Side-chain changes in a minibinder against a Tepidimonas DUF1850 domain-containing protein

The target, a DUF1850 domain-containing protein from Tepidimonas, is represented by the sequence: MAWALCVAWAASAALLTSPVSPDPDAGEALWPAGTLTLAWQHTIERVRWEEDYALPRASDEPPLLLATAARVRGSGAGMEPAPDARWQGGWYVWSPQRRLPALHLAHSAYATDHTLCLDGRCAPLTRWLPSAAPPTSGVVRLRACRAPD

The starting binder, 94 residues long, has the sequence: MKINFILANQQIFYDKELEEKIRKLFEKYAGDDFEVSRMATGIAFFAGEAKLSKEEVKEIVKEYSKKGVIVLVGRPDDPHLYSPKEEIEEFLKQ

Folding the sequences together gives this model.
């Protein structure tokens, strides 16, 4: 059984304590992957932001996402990057080192257009969602999961 | 009115004053009945059943959209949420 990213529309930021299986009530789409990157353009500063996460590797690890890197392109004017941020080739880069049970992304066609990359394969966030009649705006939940069988 | 109420500050996670203002806003309209989801560079506040007037919602949308905060509203327990301002105003007419 391999770790995957489960992707769904969500009504609230519920903390999942269930088994690592997909949530049948949420209709989650399951995508095998070891790593993910979220990318978007900052609404106010209009600069690129990227965050890297690692999925669990061992079968006995909890279903947590590890934020391994974050970066912002250019100055990020008026923002205070992490104290350990370093300038590298046009980006401020740092290591958040935060374990999260899920990511909840506010999606609005007007405000944001997230790109999700799984193991380097990138597409608009909405392309990873379950195909059933999705809302035009809502919250997208990303979490580590595994196929039940 | 009771609404599913969400403010997401996904672009300015280091603005501690704004984050605190949003927390106090949720404490006011949802008491302890709200949840917070953190990301590496963002934070979102969720109240599945916040109590706000239509006028309060309109003022919050006006104020926080200027700050780049995404505001979403909907019926309790309904994953369909309304955003941006024009969609929210149509929702409030119902």
């Amino acid at each position: 059984m391999a770790w995957a990213l489960c992707v769904a529309w969500a009504a609230s930021a519920a903390l999942l304590t269930s088994p690592v299986s997909p949530d049948p009530d949420a209709g989650e789409a399951l995508w095998p992957a070891g790593t993910l990157t979220l990318a978007w353009q900052h609404t106010i500063e209009r600069v690129r932001w990227e965050e890297d996460y690692a999925l669990p590797r061992a079968s006995d690890e909890p279903p947590l996402l590890l934020a391994t890197a974050a970066r912002v392109r250019g100055s990020g004017a008026g923002m205070e990057p992490a104290p350990d941020a370093r300038w590298q080739g046009g980006w401020y880069v740092w290591s958040p080192q935060r374990r999260l049970p899920a990511l909840h992304l506010a999606h609005s066609a007007y405000a944001t257009d997230h790109t999700l990359c799984l193991d380097g394969r990138c597409a608009p966030l909405t392309r990873w969602l379950p195909s059933a009649a999705p809302p035009t705006s809502g919250v997208v939940r990303l979490r580590a999961c595994r196929a039940p069988d | 009115m009771k609404i599913n109420f969400i403010l997401a500050n996904q672009q300015i996670f280091y603005d501690k004053e704004l984050e605190e203002k949003i927390r106090k806003l949720f404490e006011k309209y949802a008491g302890d009945d709200f949840e917070v989801s953190r990301m590496a560079t963002g934070i979102a506040f969720f109240a599945g059943e916040a109590k706000l007037s239509k006028e309060e919602v309109k003022e919050i949308v006006k104020e926080y959209s200027k700050k780049g905060v995404i505001v979403l509203v909907g019926r309790p327990d309904d994953p369909h949420l309304y955003s941006p301002k024009e969609e929210i105003e149509e929702f409030l007419k119902q």

The site lies mainly on the target's strands and adjoining loops. At the outset, binder M39, A40 and T41 make backbone hydrogen bonds to target R98, Y53 and E51, respectively, near a group of target tryptophans. Binder F46, I70 and L72 cover a second patch that includes target H104, A106, G138 and V139. Each design modifies the best binder so far, called the incumbent. All structures described here, and all gains and losses, are computed estimates rather than measurements.

1. In terms of predicted binding, T41->S with G48->A and A50->V is a large step backward from the starting binder. Binder T41 originally hydrogen-bonds to target E51 and rests against W40, W49 and W94, while positions 48 and 50, on the binder's third strand, make no persistent contact. The variant cannot be placed reliably on the target, and the design does not separate the three changes. The starting binder remains the incumbent.

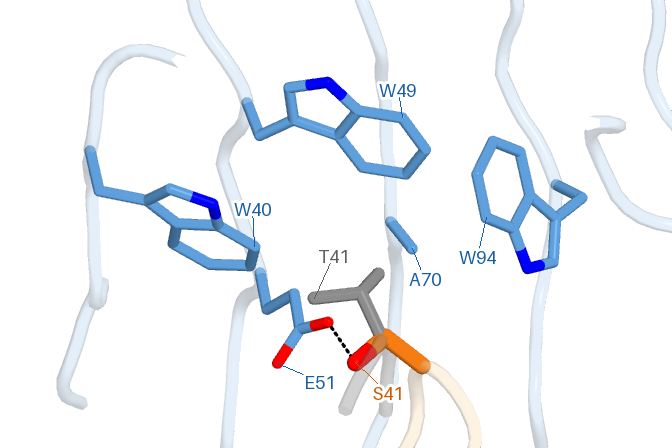
T41->S beside target W40, W49, E51 and W94, with the old side chain gray, the new one orange and target residues blue. In every panel, a dashed line is a polar contact in that particular model; a bond that most other predictions lack is treated as absent in the text.

2. The variant carries D33->N, T41->S and E89->L; its predicted affinity increases relative to the incumbent. Binder S41 keeps the backbone and side-chain hydrogen bonds to target E51 but, of the tryptophans, packs only against W49. Binder M39 gains target W40 and E51 while losing L103, and binder F13 reaches target M79; contacts with target A11 and A13 lapse. Binder N33 grazes target L16, and binder L89, in a helix, makes no lasting contact. Removing threonine's methyl group may let the loop settle differently, although no change is isolated here. All three are carried forward.

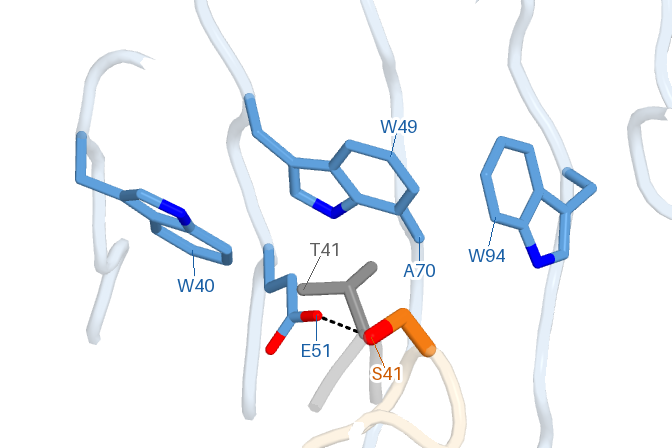
T41->S with target W40, W49, E51, A70 and W94.

3. Bearing the L72->F substitution, the binder is predicted to bind less strongly. Leucine, on the binder's fourth strand, lies against target S137 and G138, whereas phenylalanine meets A106 and G138. Packing is lost between binder S37 and target H104, and between binder F45 and target A106. These small target residues probably offer little recess for a ring, which would then displace its neighbours. The change is discarded.

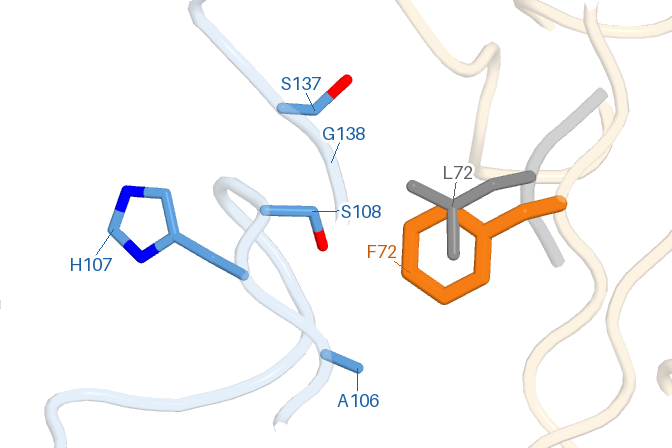
L72->F with target A106, H107, S108, S137 and G138.

4. In terms of modelled binding, A44->P is a major setback from the incumbent. Binder A44 has no stable target contact but sits within the third strand, and the variant yields no dependable complex. Proline lacks an amide hydrogen and restricts the backbone, so a distorted strand is a plausible cause. Alanine stays.

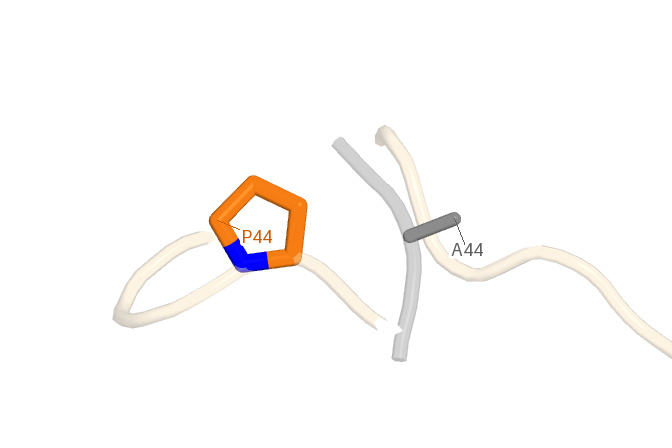
A44->P, with no target residue near enough to be drawn.

5. With I6->V, L72->F and D78->A on the binder, computed affinity falls far below the incumbent's. Beforehand, binder I6 contacts target L15, binder L72 contacts target S137 and G138, and binder D78, in a loop, brushes target S12. The new arrangement is too uncertain to interpret. Phenylalanine is already unfavorable alone, and the other two changes may compound its cost. None is kept.

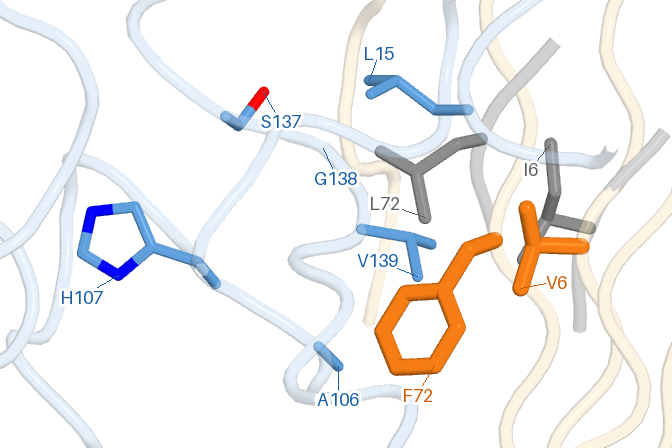
L72->F and I6->V with target L15, A106, S137, G138 and V139.

6. Bearing E49->P, L72->F and D78->A, the binder is expected to bind much less strongly. Binder E49 makes no regular contact with the target, and no credible binding mode emerges for the variant. A proline in the third strand could again disturb the backbone, but its effect is confounded with the changes at 72 and 78. The incumbent stands.

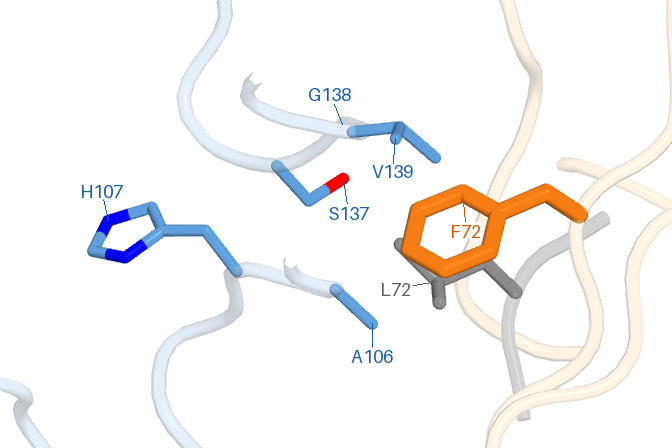
L72->F with target A106, H107, S137, G138 and V139.

7. In terms of predicted binding, I70->T with L72->F and D78->A is a step backward. On the binder's fourth strand, T70 touches target A106 as isoleucine does, and the ring at 72 spreads over target A106, H107 and G138. The faint contact of binder position 78 shifts from target S12 to A11. Packing is gained on target H42, L103 and H104, but binder M39 leaves target W40 and E51, and binder A40 loses its backbone hydrogen bond to that glutamate. These losses may outweigh the gains, and the changes are dropped.

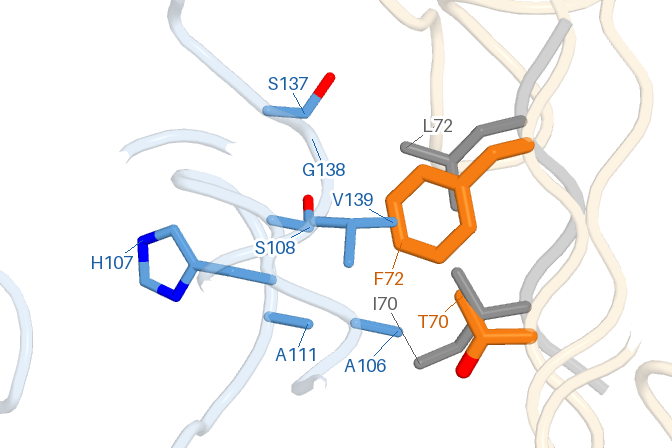
L72->F and I70->T with target A106, H107, A111 and G138.

8. The variant carries N9->L alone; its predicted affinity rises greatly relative to the incumbent. Neither side chain at this position on the binder's first strand touches the target consistently, so direct contact does not explain the result. Elsewhere, binder Q10 gains a hydrogen bond to the backbone of target H104, and the backbones of binder D78 and L81 bond to target S12 and S137, respectively. Some packing on target P96, H104 and A106 is lost. Leucine generally suits a strand better than asparagine and may help position its neighbours. This design becomes the incumbent.

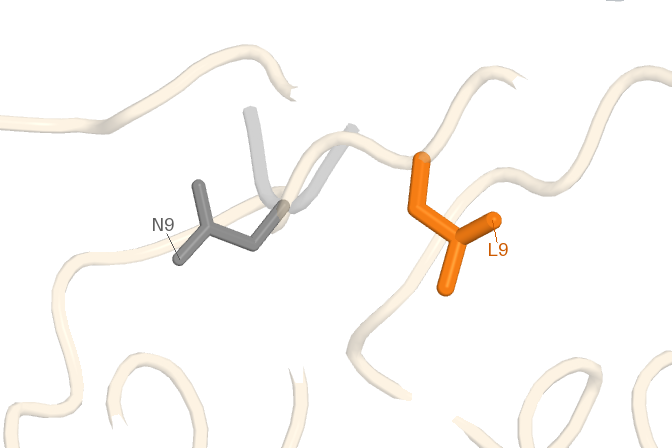
N9->L, with no target residue within drawing distance.

9. Bearing L72->F in this new background, the binder is predicted to bind far less strongly. Binder L72 now rests on target A106 and G138, and with phenylalanine the complex has no well-defined geometry. The penalty is greater than in design 3, perhaps because the newly hydrogen-bonded arrangement leaves less freedom to accommodate a ring. Leucine is retained.

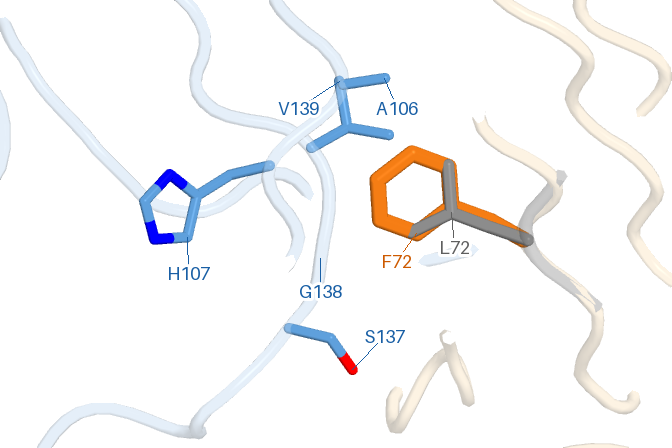
L72->F superimposed beside target A106, H107, S137, G138 and V139.

10. In terms of computed binding, the reversion S41->T is a large step backward. Binder S41 fits against target W49 and E51, bonding to the latter through both backbone and side chain; the variant cannot be positioned with confidence. Threonine keeps the hydroxyl, which points to its extra methyl group as the difficulty. Since the starting binder accommodates threonine, the size of this penalty probably depends on the other changes. Serine stays.

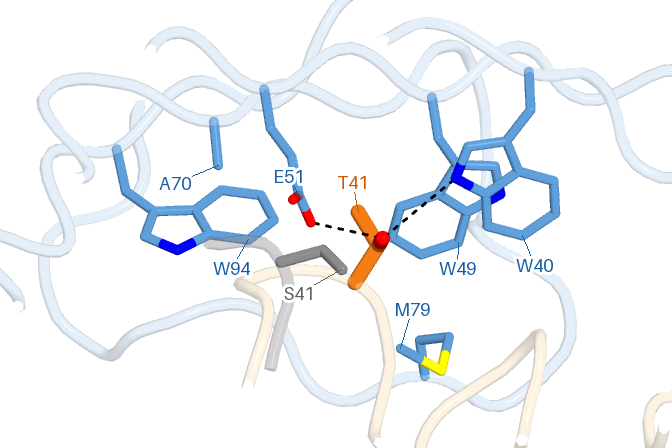
S41->T with target W40, W49, E51, M79 and W94.

11. With K51->S, L72->F and D78->A on the binder, modelled affinity drops steeply relative to the incumbent. Binder position 51, on the third strand, has no sustained contact before or after. The ring at 72 adds target V139 to A106 and G138, but binder position 78 loses its backbone hydrogen bond to target S12, and binder Q10 no longer packs against target A106. The added nonpolar contact apparently fails to repay these losses, and nothing is carried forward.

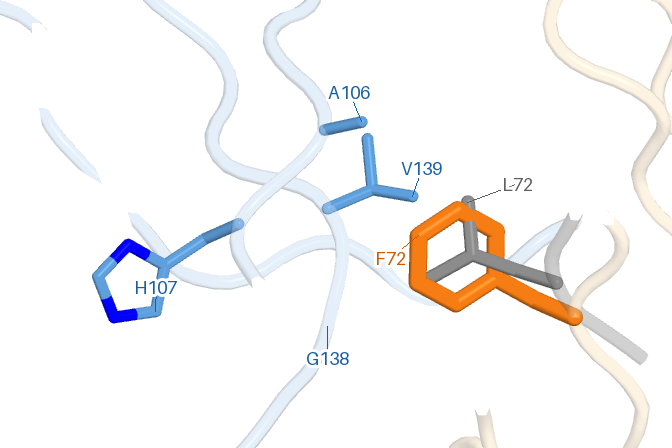
L72->F with target A106, H107, G138 and V139.

12. Bearing I6->V, L72->F and D78->A, now alongside L9, the binder is expected to bind much more weakly. Binder V6 still meets target S12, binder A78 preserves the backbone bond to that serine, and binder F72 again reaches target V139. However, binder Q10 loses its bond to target H104 and its packing on A106, and binder H80 parts from target P135. Because the bond at 78 survives here, disturbance around binder Q10 is the likelier common factor with design 11. The incumbent is unchanged.

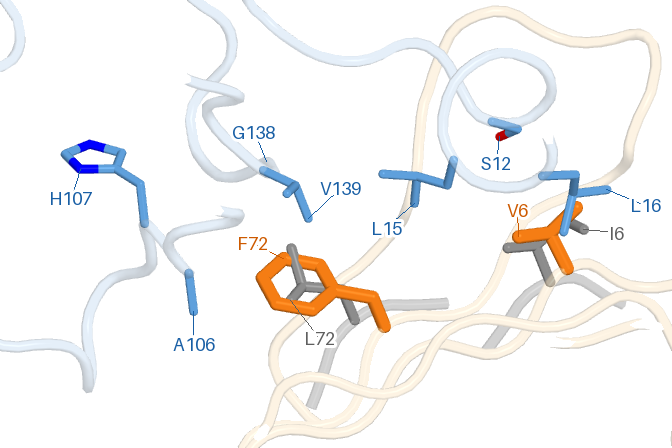
L72->F and I6->V with target S12, L15, A106, G138 and V139.

13. In terms of predicted binding, E20->K with E49->P and L72->F falls well behind the incumbent. Binder E20, in the first helix, does not engage the target steadily; binder E49 skims target L16, and binder L72 covers target A106 and G138. No trustworthy complex results. Phenylalanine alone is enough for such a loss in design 9, so little can be inferred about the charge reversal or the proline. All three are discarded.

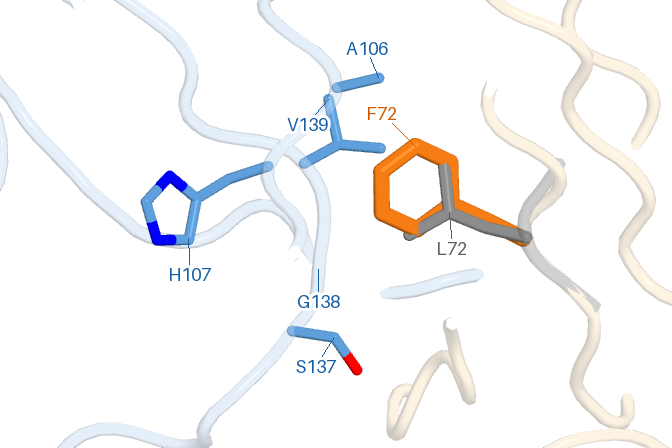
L72->F superimposed near target A106, H107, S137, G138 and V139.

14. The variant carries Y14->D, A40->E and E49->P; its computed affinity decreases sharply. In the incumbent, loop residue Y14 lightly touches target W49, G78 and E80, while binder A40 nestles against target E51 and Y53 and bonds to Y53 through its backbone. The variant's placement is unresolved. New carboxylates near target E80 and E51 could be repelled, and the strand proline may also contribute, but these causes cannot be separated. The incumbent is kept.

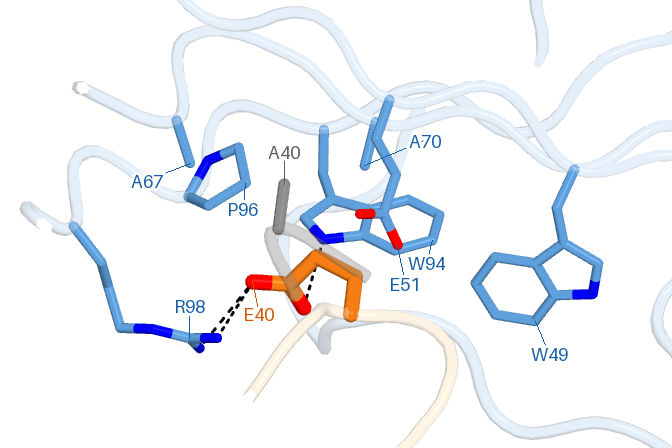
A40->E with target W49, E51, W94, P96 and R98.

15. Bearing the I12->K substitution, the binder is predicted to bind far less strongly. Binder I12, in a loop, leans on target H42 and makes a backbone hydrogen bond to target W40. With lysine, no reliable bound structure is obtained. A flexible, charged side chain presumably replaces isoleucine's compact packing poorly and may unsettle the backbone bond too. Isoleucine remains.

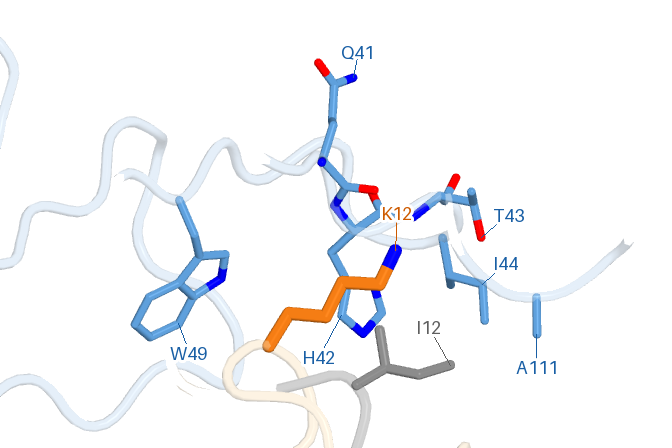
I12->K superimposed beside target Q41, H42, T43, I44 and W49.

16. In terms of modelled binding, I6->Q with A8->I and F45->Y is a large step backward. On the binder's first strand, I6 contacts target S12 and A8 just reaches target L15; binder F45, on the third, sits against target L15, H104 and V139. The variant has no convincing position on the target. Added polarity at 6 and 45, or added bulk at 8, could each ill suit this largely nonpolar patch. None is adopted.

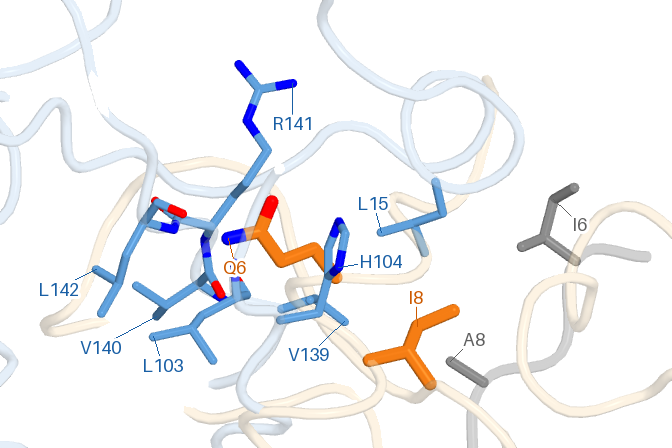
I6->Q and A8->I superimposed beside target L15, L103, H104 and V139.

The best binder overall is design 8, which combines N9->L, D33->N, T41->S and E89->L and is predicted to bind far better than the start, in a confidently modelled complex. Its sequence is: MKINFILALQQIFYDKELEEKIRKLFEKYAGDNFEVSRMASGIAFFAGEAKLSKEEVKEIVKEYSKKGVIVLVGRPDDPHLYSPKEEILEFLKQ

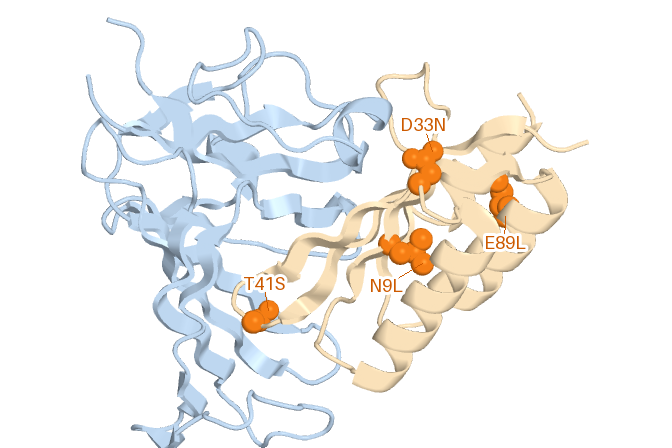
The whole final complex, with the target pale blue, the binder pale orange and side chains that differ from the start as orange spheres.

The predictions favor a binder that pairs backbone hydrogen bonds with closely fitted side chains. Around target W49, E51 and Y53, they favor a compact binder segment with methionine packing at 39, alanine at 40 and a small hydroxyl at 41, serine in preference to threonine. Binder Q10 supplies an amide to the backbone of target H104 and A106, and binder I12 a nonpolar surface against target H42. Binder F45 and L81 cover target L15 and V139, aliphatic binder residues at 70 and 72 lie over target A106, and the backbones of binder L81 and S83 bond to target S137. Leucine is favored at binder position 9 despite having no steady contact. Apart from 9, 12, 41 and 72, these assignments rest on modelled contacts rather than isolated changes.

The predictions disfavor phenylalanine at binder position 72, lysine at 12 and proline at 44. Proline at 49, acidic residues at 14 and 40, and added polarity at 6 and 45 also warrant caution, although each appears only in combination with other changes.